# Minibinder interface with a Paracoccaceae Lrp/AsnC ligand binding domain-containing protein

Target sequence: MTNLVFVQLRCRPGTTYKVAEQILLKEVHSELYSTSGDYDLIMKLYVPEGEDTGKFINGILADVTELERSLTTMTFKAF

Starting minibinder, 69 residues: SREALVSEAESIVDRWIKSQEFKPGEPVDIKLKIEYFKDPETGSEAVVANLSIRRIASGITNELKILLQ

This is the structural model for those sequences.
Amino acid sequence: MTNLVFVQLRCRPGTTYKVAEQILLKEVHSELYSTSGDYDLIMKLYVPEGEDTGKFINGILADVTELERSLTTMTFKAF
Amino acid sequence: SREALVSEAESIVDRWIKSQEFKPGEPVDIKLKIEYFKDPETGSEAVVANLSIRRIASGITNELKILLQ
Repeated sequence: MTNLVFVQLRCRPGTTYKVAEQILLKEVHSELYSTSGDYDLIMKLYVPEGEDTGKFINGILADVTELERSLTTMTFKAF
Repeated sequence: SREALVSEAESIVDRWIKSQEFKPGEPVDIKLKIEYFKDPETGSEAVVANLSIRRIASGITNELKILLQ
């Protein structure tokens, strides 16, 4: 079973596509969209079974340049 | 119970903080707000935790939001 999390990302102004490219190169099981509002991107991310959620996300984002802020929303139940 | 929900939220937050793998001595600003709610009609309980971690050197902020019921 995969664990679903949503990660919203705010990027340095003008850098959204540069950030998106870096994330796509990770080739993780995810979907990535540009968004309006306080954040520039939202990632729907499936955390592999047995992986620590926080460590998995940090492994994706730690070397991504131009990020200013992230917000992770954990999910607990699907309907 | 309130105590069980708060304890579960604190456990998730602690694990999350450790997973950020801060360097020794790295200056960080960590803010945590845990709020408990109880519906007076149904008795349903919820805990919302909001965590913010700001890495001072880079200015990057990583946030976590948890809702437990």

## The site

The binder's third strand pairs with a target strand, making backbone hydrogen bonds to target Glu68, Ser70 and Thr72. Along it, binder Glu63 forms a salt bridge with target Arg69 and a hydrogen bond with target Tyr39. The binder's first helix lies against target Asp52 and the helix that follows it, while hydrophobic binder side chains cover target Met74 and Phe76.

All structures here are computed, and every statement about binding rests on a prediction for the interface, with nothing measured. Each variant is built on and compared with the reference, the best design so far. Residues belong to the binder unless marked as the target's.

## The helix face and strand pairing

R15S/T61I leaves predicted binding about the same, and neither edit is kept. On the helix, Ser15 replaces the arginine's packing and salt bridge to target Asp52 with a hydrogen bond. On the strand, Ile61 keeps threonine's backbone pairing and its contact with target Arg69.

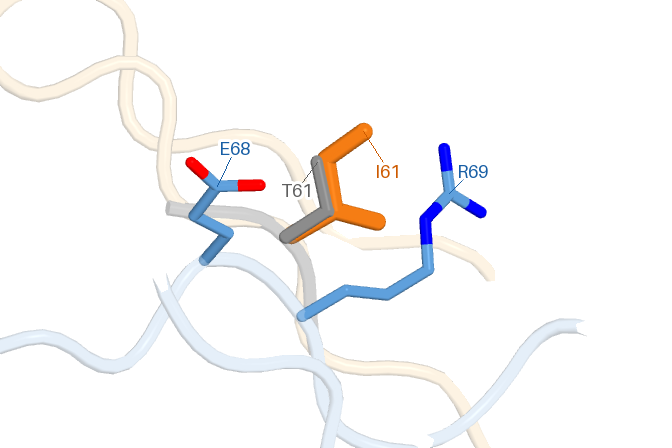
T61I beside target Glu68 and Arg69, with the old side chain gray, the new one orange and target residues blue. Throughout, dashed lines are the polar contacts of just the one model drawn; the text goes by what most predictions agree on, which may be fewer bonds.

W16F brings no clear predicted gain or loss, so Trp16 stays. The tryptophan reaches from the helix to target Thr53, Gly54, Ile57, Thr72 and Met74. Phenylalanine covers only target Gly54 and Thr72, which suggests that a smaller aromatic ring suffices here.

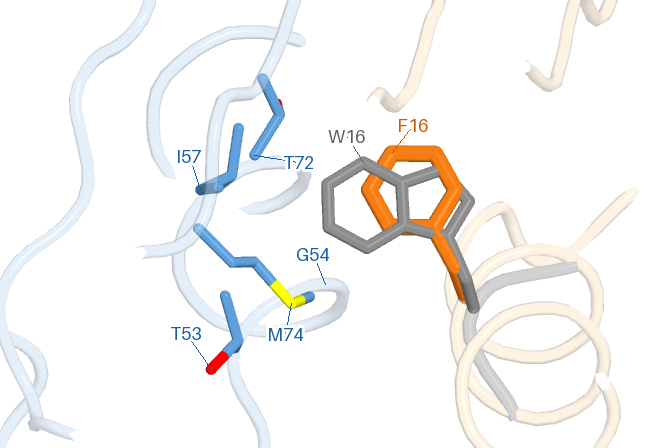
W16F among target Thr53, Gly54, Ile57, Thr72 and Met74.

With N62Y, predicted binding is essentially unchanged, and the reference stands. This strand position gives up a hydrogen bond to target Ser70 and lays its ring against target Leu61, so the new packing may offset the lost polar contact.

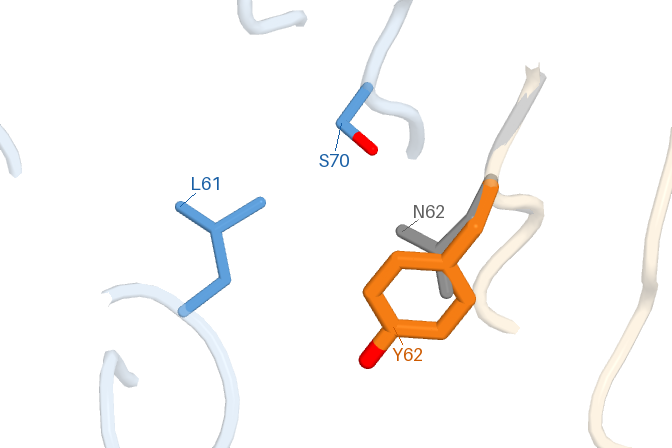
N62Y near target Leu61 and Ser70.

E21Y/N62Q is a poorer predicted binder and is dropped. In the loop after the helix, residue 21 only grazes target Lys55 and Asn58 before and after the edit. The longer Gln62 loses the hydrogen bond to target Ser70 without the packing tyrosine offers, a possible cause, though the edits are not separated.

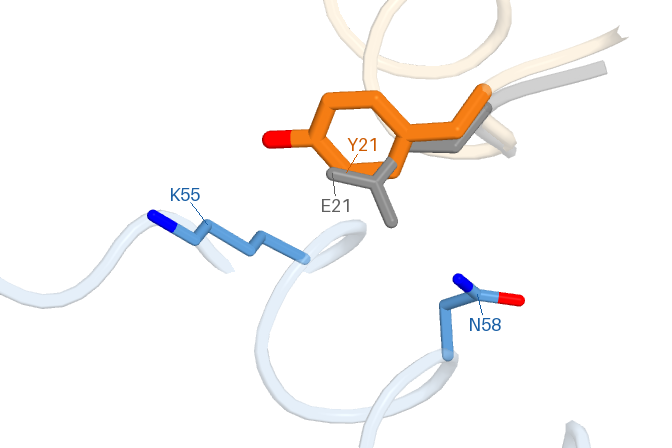
E21Y next to target Lys55 and Asn58.

## The ends of the binder strand

K65E/L67F is predicted to boost binding and becomes the reference. Glu65 keeps lysine's backbone pairing with target Thr72, and Phe67, like leucine, only skims target Phe76. These contacts do not explain the gain or show whether the charge reversal or the aromatic ring is responsible.

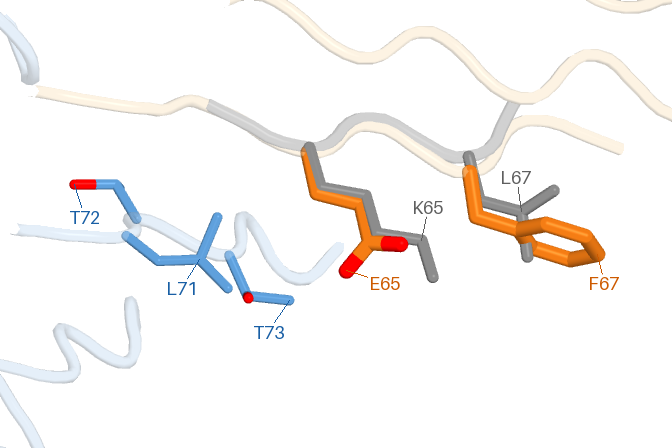
K65E/L67F with target Leu71, Thr72 and Thr73.

I66E/F67L gives a predicted loss and is not kept. Ile66 rests on target Phe76, whereas Glu66 sits against target Met74, and residue 67 remains peripheral. Binder Ile12 and Trp16 lose target Met74, and binder Leu68 loses target Phe76. A carboxylate probably suits this hydrophobic patch poorly, although removing the ring at 67 may contribute.

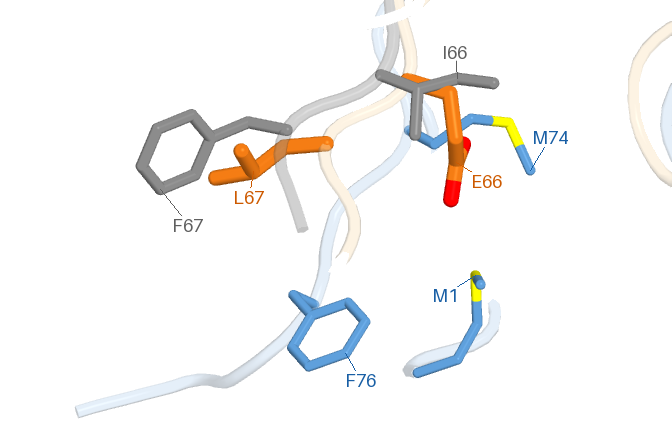
I66E/F67L with target Met1, Met74 and Phe76.

E21N/I60L/I66F is a better predicted binder, and all three edits carry forward. Leu60 settles against target Leu67 and Glu68, which isoleucine hardly reaches, and Phe66 trades target Phe76 for target Met1 and Met74. Asn21 gives up the salt bridge to target Lys55 that Glu21 makes in the reference. Elsewhere, Ser19 gains a backbone hydrogen bond to target Asn58, while Glu65 now lies on target Leu71 and hydrogen-bonds to target Thr73. Closer packing at the strand's ends is a plausible reason, but no edit is isolated.

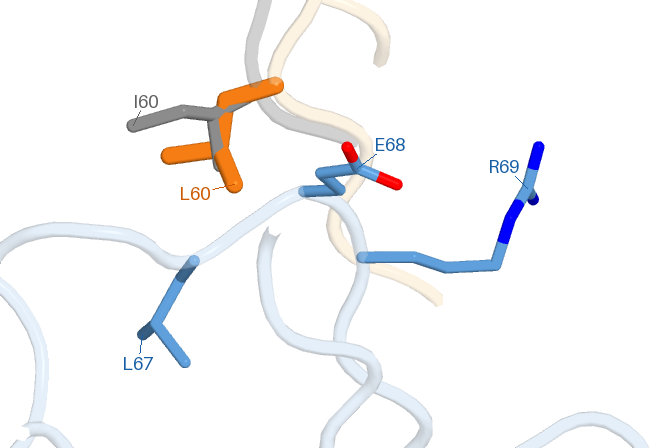
I60L beside target Leu67, Glu68 and Arg69.

## The end of the binder helix

S19D/L60F/F67W is predicted to diminish binding, so the reference holds. Asp19 still meets target Gly54 and Lys55, but exchanges the hydrogen bond to target Asn58 for one to the backbone of target Lys55. It also brings a negative charge close to target Asp52. Phe60 spreads onto target Arg69 and Ser70, while Trp67 loosens the contact that Phe67 now has with target Phe76. Repulsion, looser packing at 67 or both could be responsible.

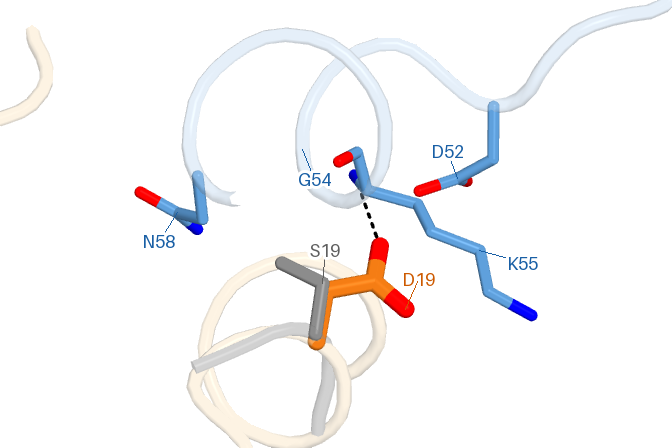
S19D among target Asp52, Gly54, Lys55 and Asn58.

Q20L yields a predicted gain and joins the reference. Glutamine makes only glancing contact with target Gly54 and Asn58, whereas leucine packs against the latter. Binder Trp16 also reaches target Asn58, Ser19 bonds to it through the side chain instead of the backbone, and Arg15 regains packing with target Asp52. A nonpolar side chain here seems to seat the helix more snugly.

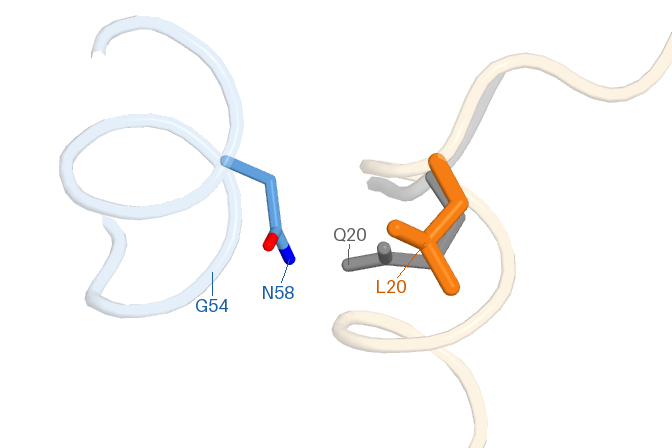
Q20L next to target Gly54 and Asn58.

## Side chains along the paired strand

L60E/L64Y/F66I produces a large predicted loss and is discarded. Glu60 largely lets go of target Leu67 and Glu68. Tyr64 still contacts target Thr72 and Met74, and Ile66 still meets target Met74, but Glu65 between them loses its side-chain contacts with target Leu71 and Thr73. The altered shapes may disturb the strand's fit.

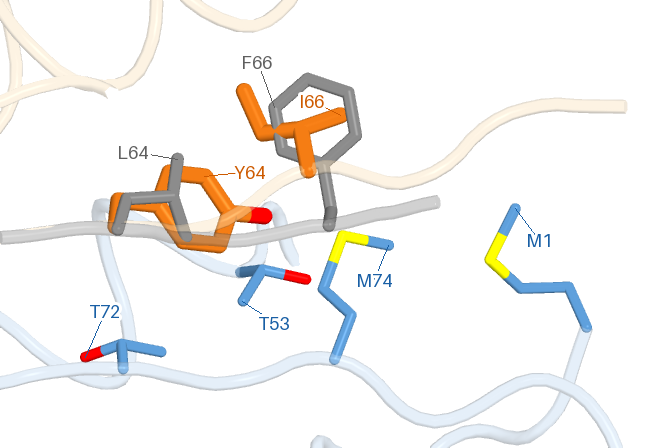
L64Y/F66I with target Met1, Thr53, Thr72 and Met74.

T61I/F66I/F67L is a far poorer predicted binder and is also set aside. Ile61 preserves threonine's contacts, but Ile66 has no stable contact with the target and Leu67 only brushes target Phe76. Arg15 and Trp16 lose some packing, and Asn62 loses a hydrogen bond it now makes to target Asn58. Since T61I is tolerated alongside R15S, removal of the aromatic rings is the likelier cause.

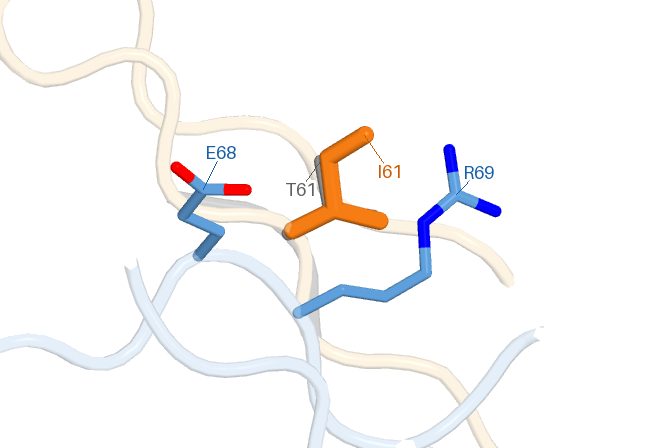
T61I alongside target Glu68 and Arg69.

For L60A/E65D, the result is a predicted loss, and neither edit stays. Both shorten a side chain. Ala60 scarcely reaches target Leu67 and Glu68. Asp65 retains its contact with target Leu71 and backbone pairing with target Thr72 and Met74, but loses target Thr73.

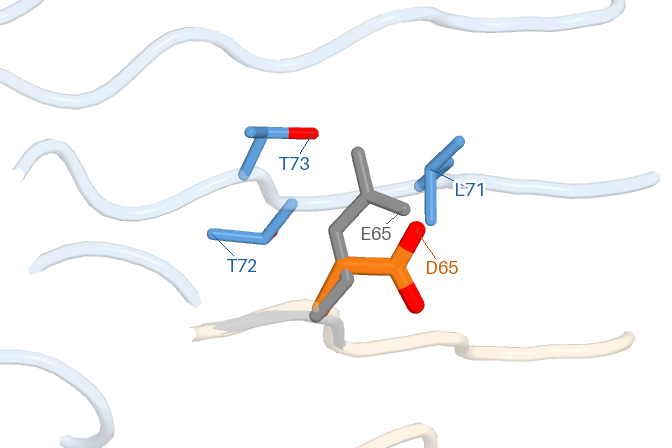
E65D beside target Leu71, Thr72 and Thr73.

R15E/F66D/Q69E is predicted to diminish binding sharply and is rejected. The variant cannot be placed reliably on the target, so its contacts are unknown. In the reference, Arg15 pairs with target Asp52, Phe66 covers target Met74 and the terminal Gln69 rests on target Phe76. Acids at these positions would presumably face a like charge or a hydrophobic surface.

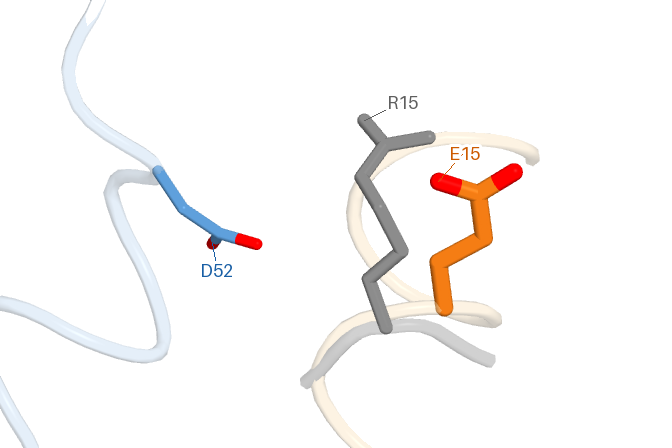
R15E with target Asp52.

E65D alone is a large predicted loss, so Glu65 remains. Backbone pairing survives, but aspartate, one methylene shorter, loses the packing on target Leu71 and Thr73 and the hydrogen bond to the latter. Binder Asn62 also loses its bond to target Asn58. With charge unchanged, reach appears to be what matters. The milder loss for L60A/E65D may reflect its retained contact with target Leu71.

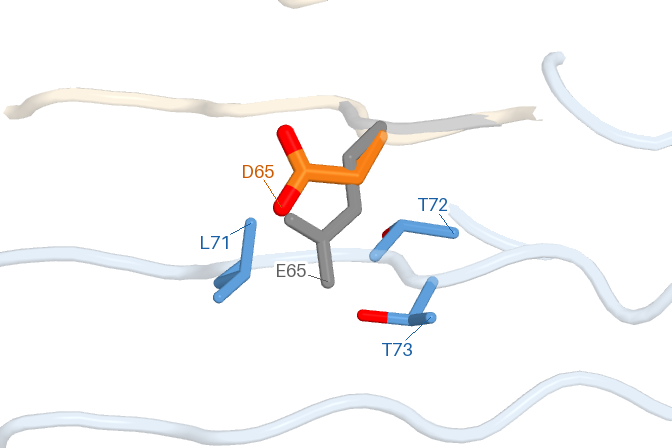
E65D alone, with target Leu71, Thr72 and Thr73.

## The rim and core of the interface

L20E makes a poorer predicted binder, and Leu20 is retained. Glutamate barely meets target Asn58, which also loses its contacts with binder Trp16 and Asn62, and Arg15 packs less closely with target Asp52. Together with Q20L, this suggests that the helix end favors a nonpolar side chain.

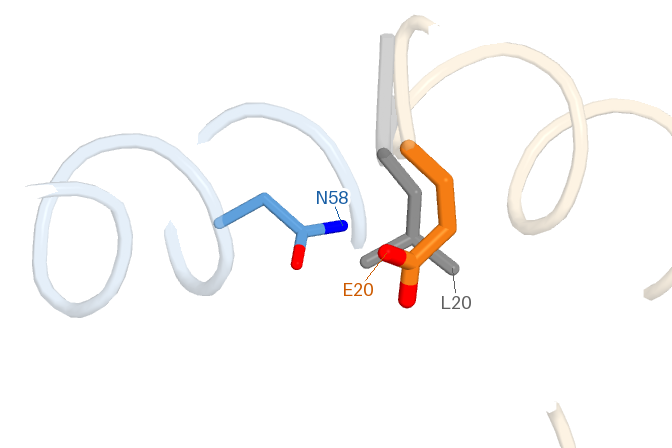
L20E beside target Asn58.

L68W is predicted to diminish binding and is not adopted. Leucine and tryptophan both lie against target Met1 at the end of the strand, while the distant Asn62 loses its hydrogen bond to target Asn58. The local contacts offer no clear explanation.

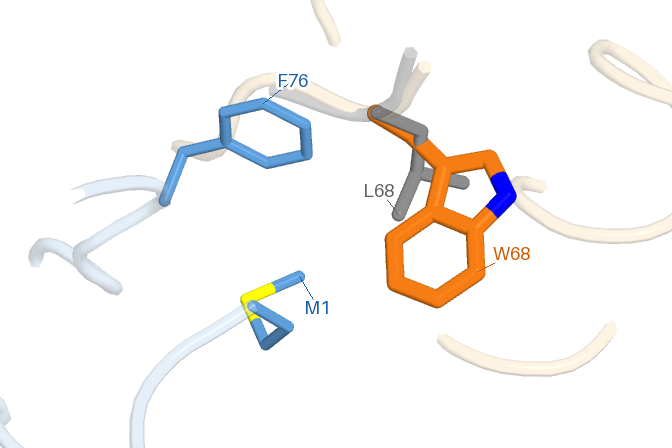
L68W near target Met1 and Phe76.

L60I/E65Q is a comparable predicted binder, leaving the reference in place. Ile60 sits more loosely on target Leu67 and Glu68, while Gln65 reproduces glutamate's contacts, including the hydrogen bond to target Thr73. This supports the inference that suitable length and hydrogen bonding matter more at 65 than negative charge.

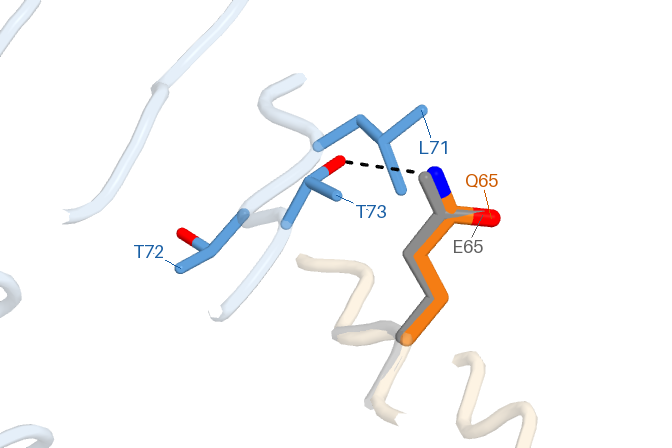
E65Q with target Leu71, Thr72 and Thr73.

R15V/L64K is a much poorer predicted binder and is dropped. No dependable bound structure emerges. Valine cannot form Arg15's salt bridge with target Asp52, and lysine would put a charge where Leu64 tucks against target Thr72 and Met74. Because R15S/T61I tolerates losing that bridge, Lys64 is the stronger suspect, though it is not tested alone.

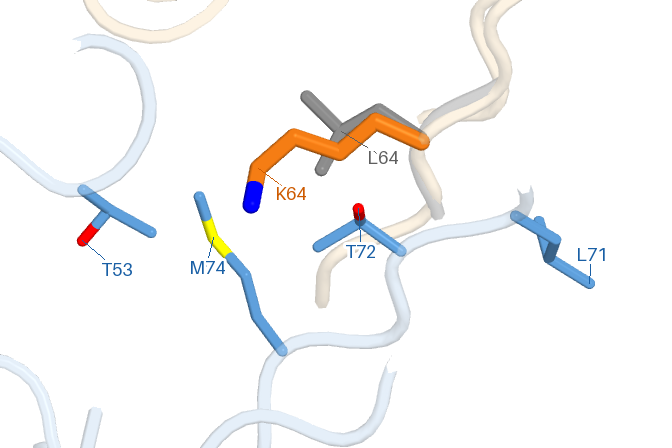
L64K, with the variant laid onto the reference's pose, near target Thr53, Leu71, Thr72 and Met74.

## The whole interface

The best design carries Q20L/E21N/I60L/K65E/I66F/L67F. It is a far better predicted binder than the starting design, and its interface is modelled with confidence.

Final sequence: SREALVSEAESIVDRWIKSLNFKPGEPVDIKLKIEYFKDPETGSEAVVANLSIRRIASGLTNELEFFLQ

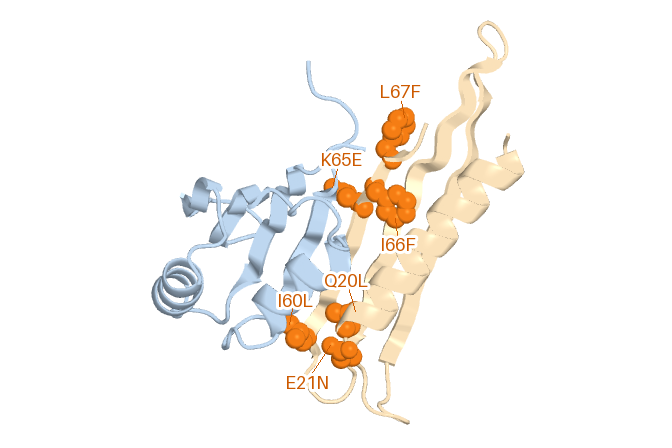
The final complex, with the target pale blue, the binder pale orange and side chains that differ from the start as orange spheres.

The predictions favor a binder strand that pairs through the backbone at 61, 63 and 65, with Glu63, never varied here, facing target Arg69 and Tyr39. Position 65 suits glutamate or glutamine, long enough to reach target Thr73. Hydrophobic side chains flank this pairing: Leu60 on target Leu67 and Glu68, Leu64 and Phe66 on target Met74, Phe67 on target Phe76, and Leu68 on target Met1. On the helix, they favor leucine at 20 against target Asn58 and accept tryptophan or phenylalanine at 16.

The clearest choices to avoid are aspartate at 65, glutamate at 20 and tryptophan at 68. Variants with combined edits also argue against acids at 15 or 19 near target Asp52, charges at 64 or 66, and replacing the phenylalanines at 66 and 67.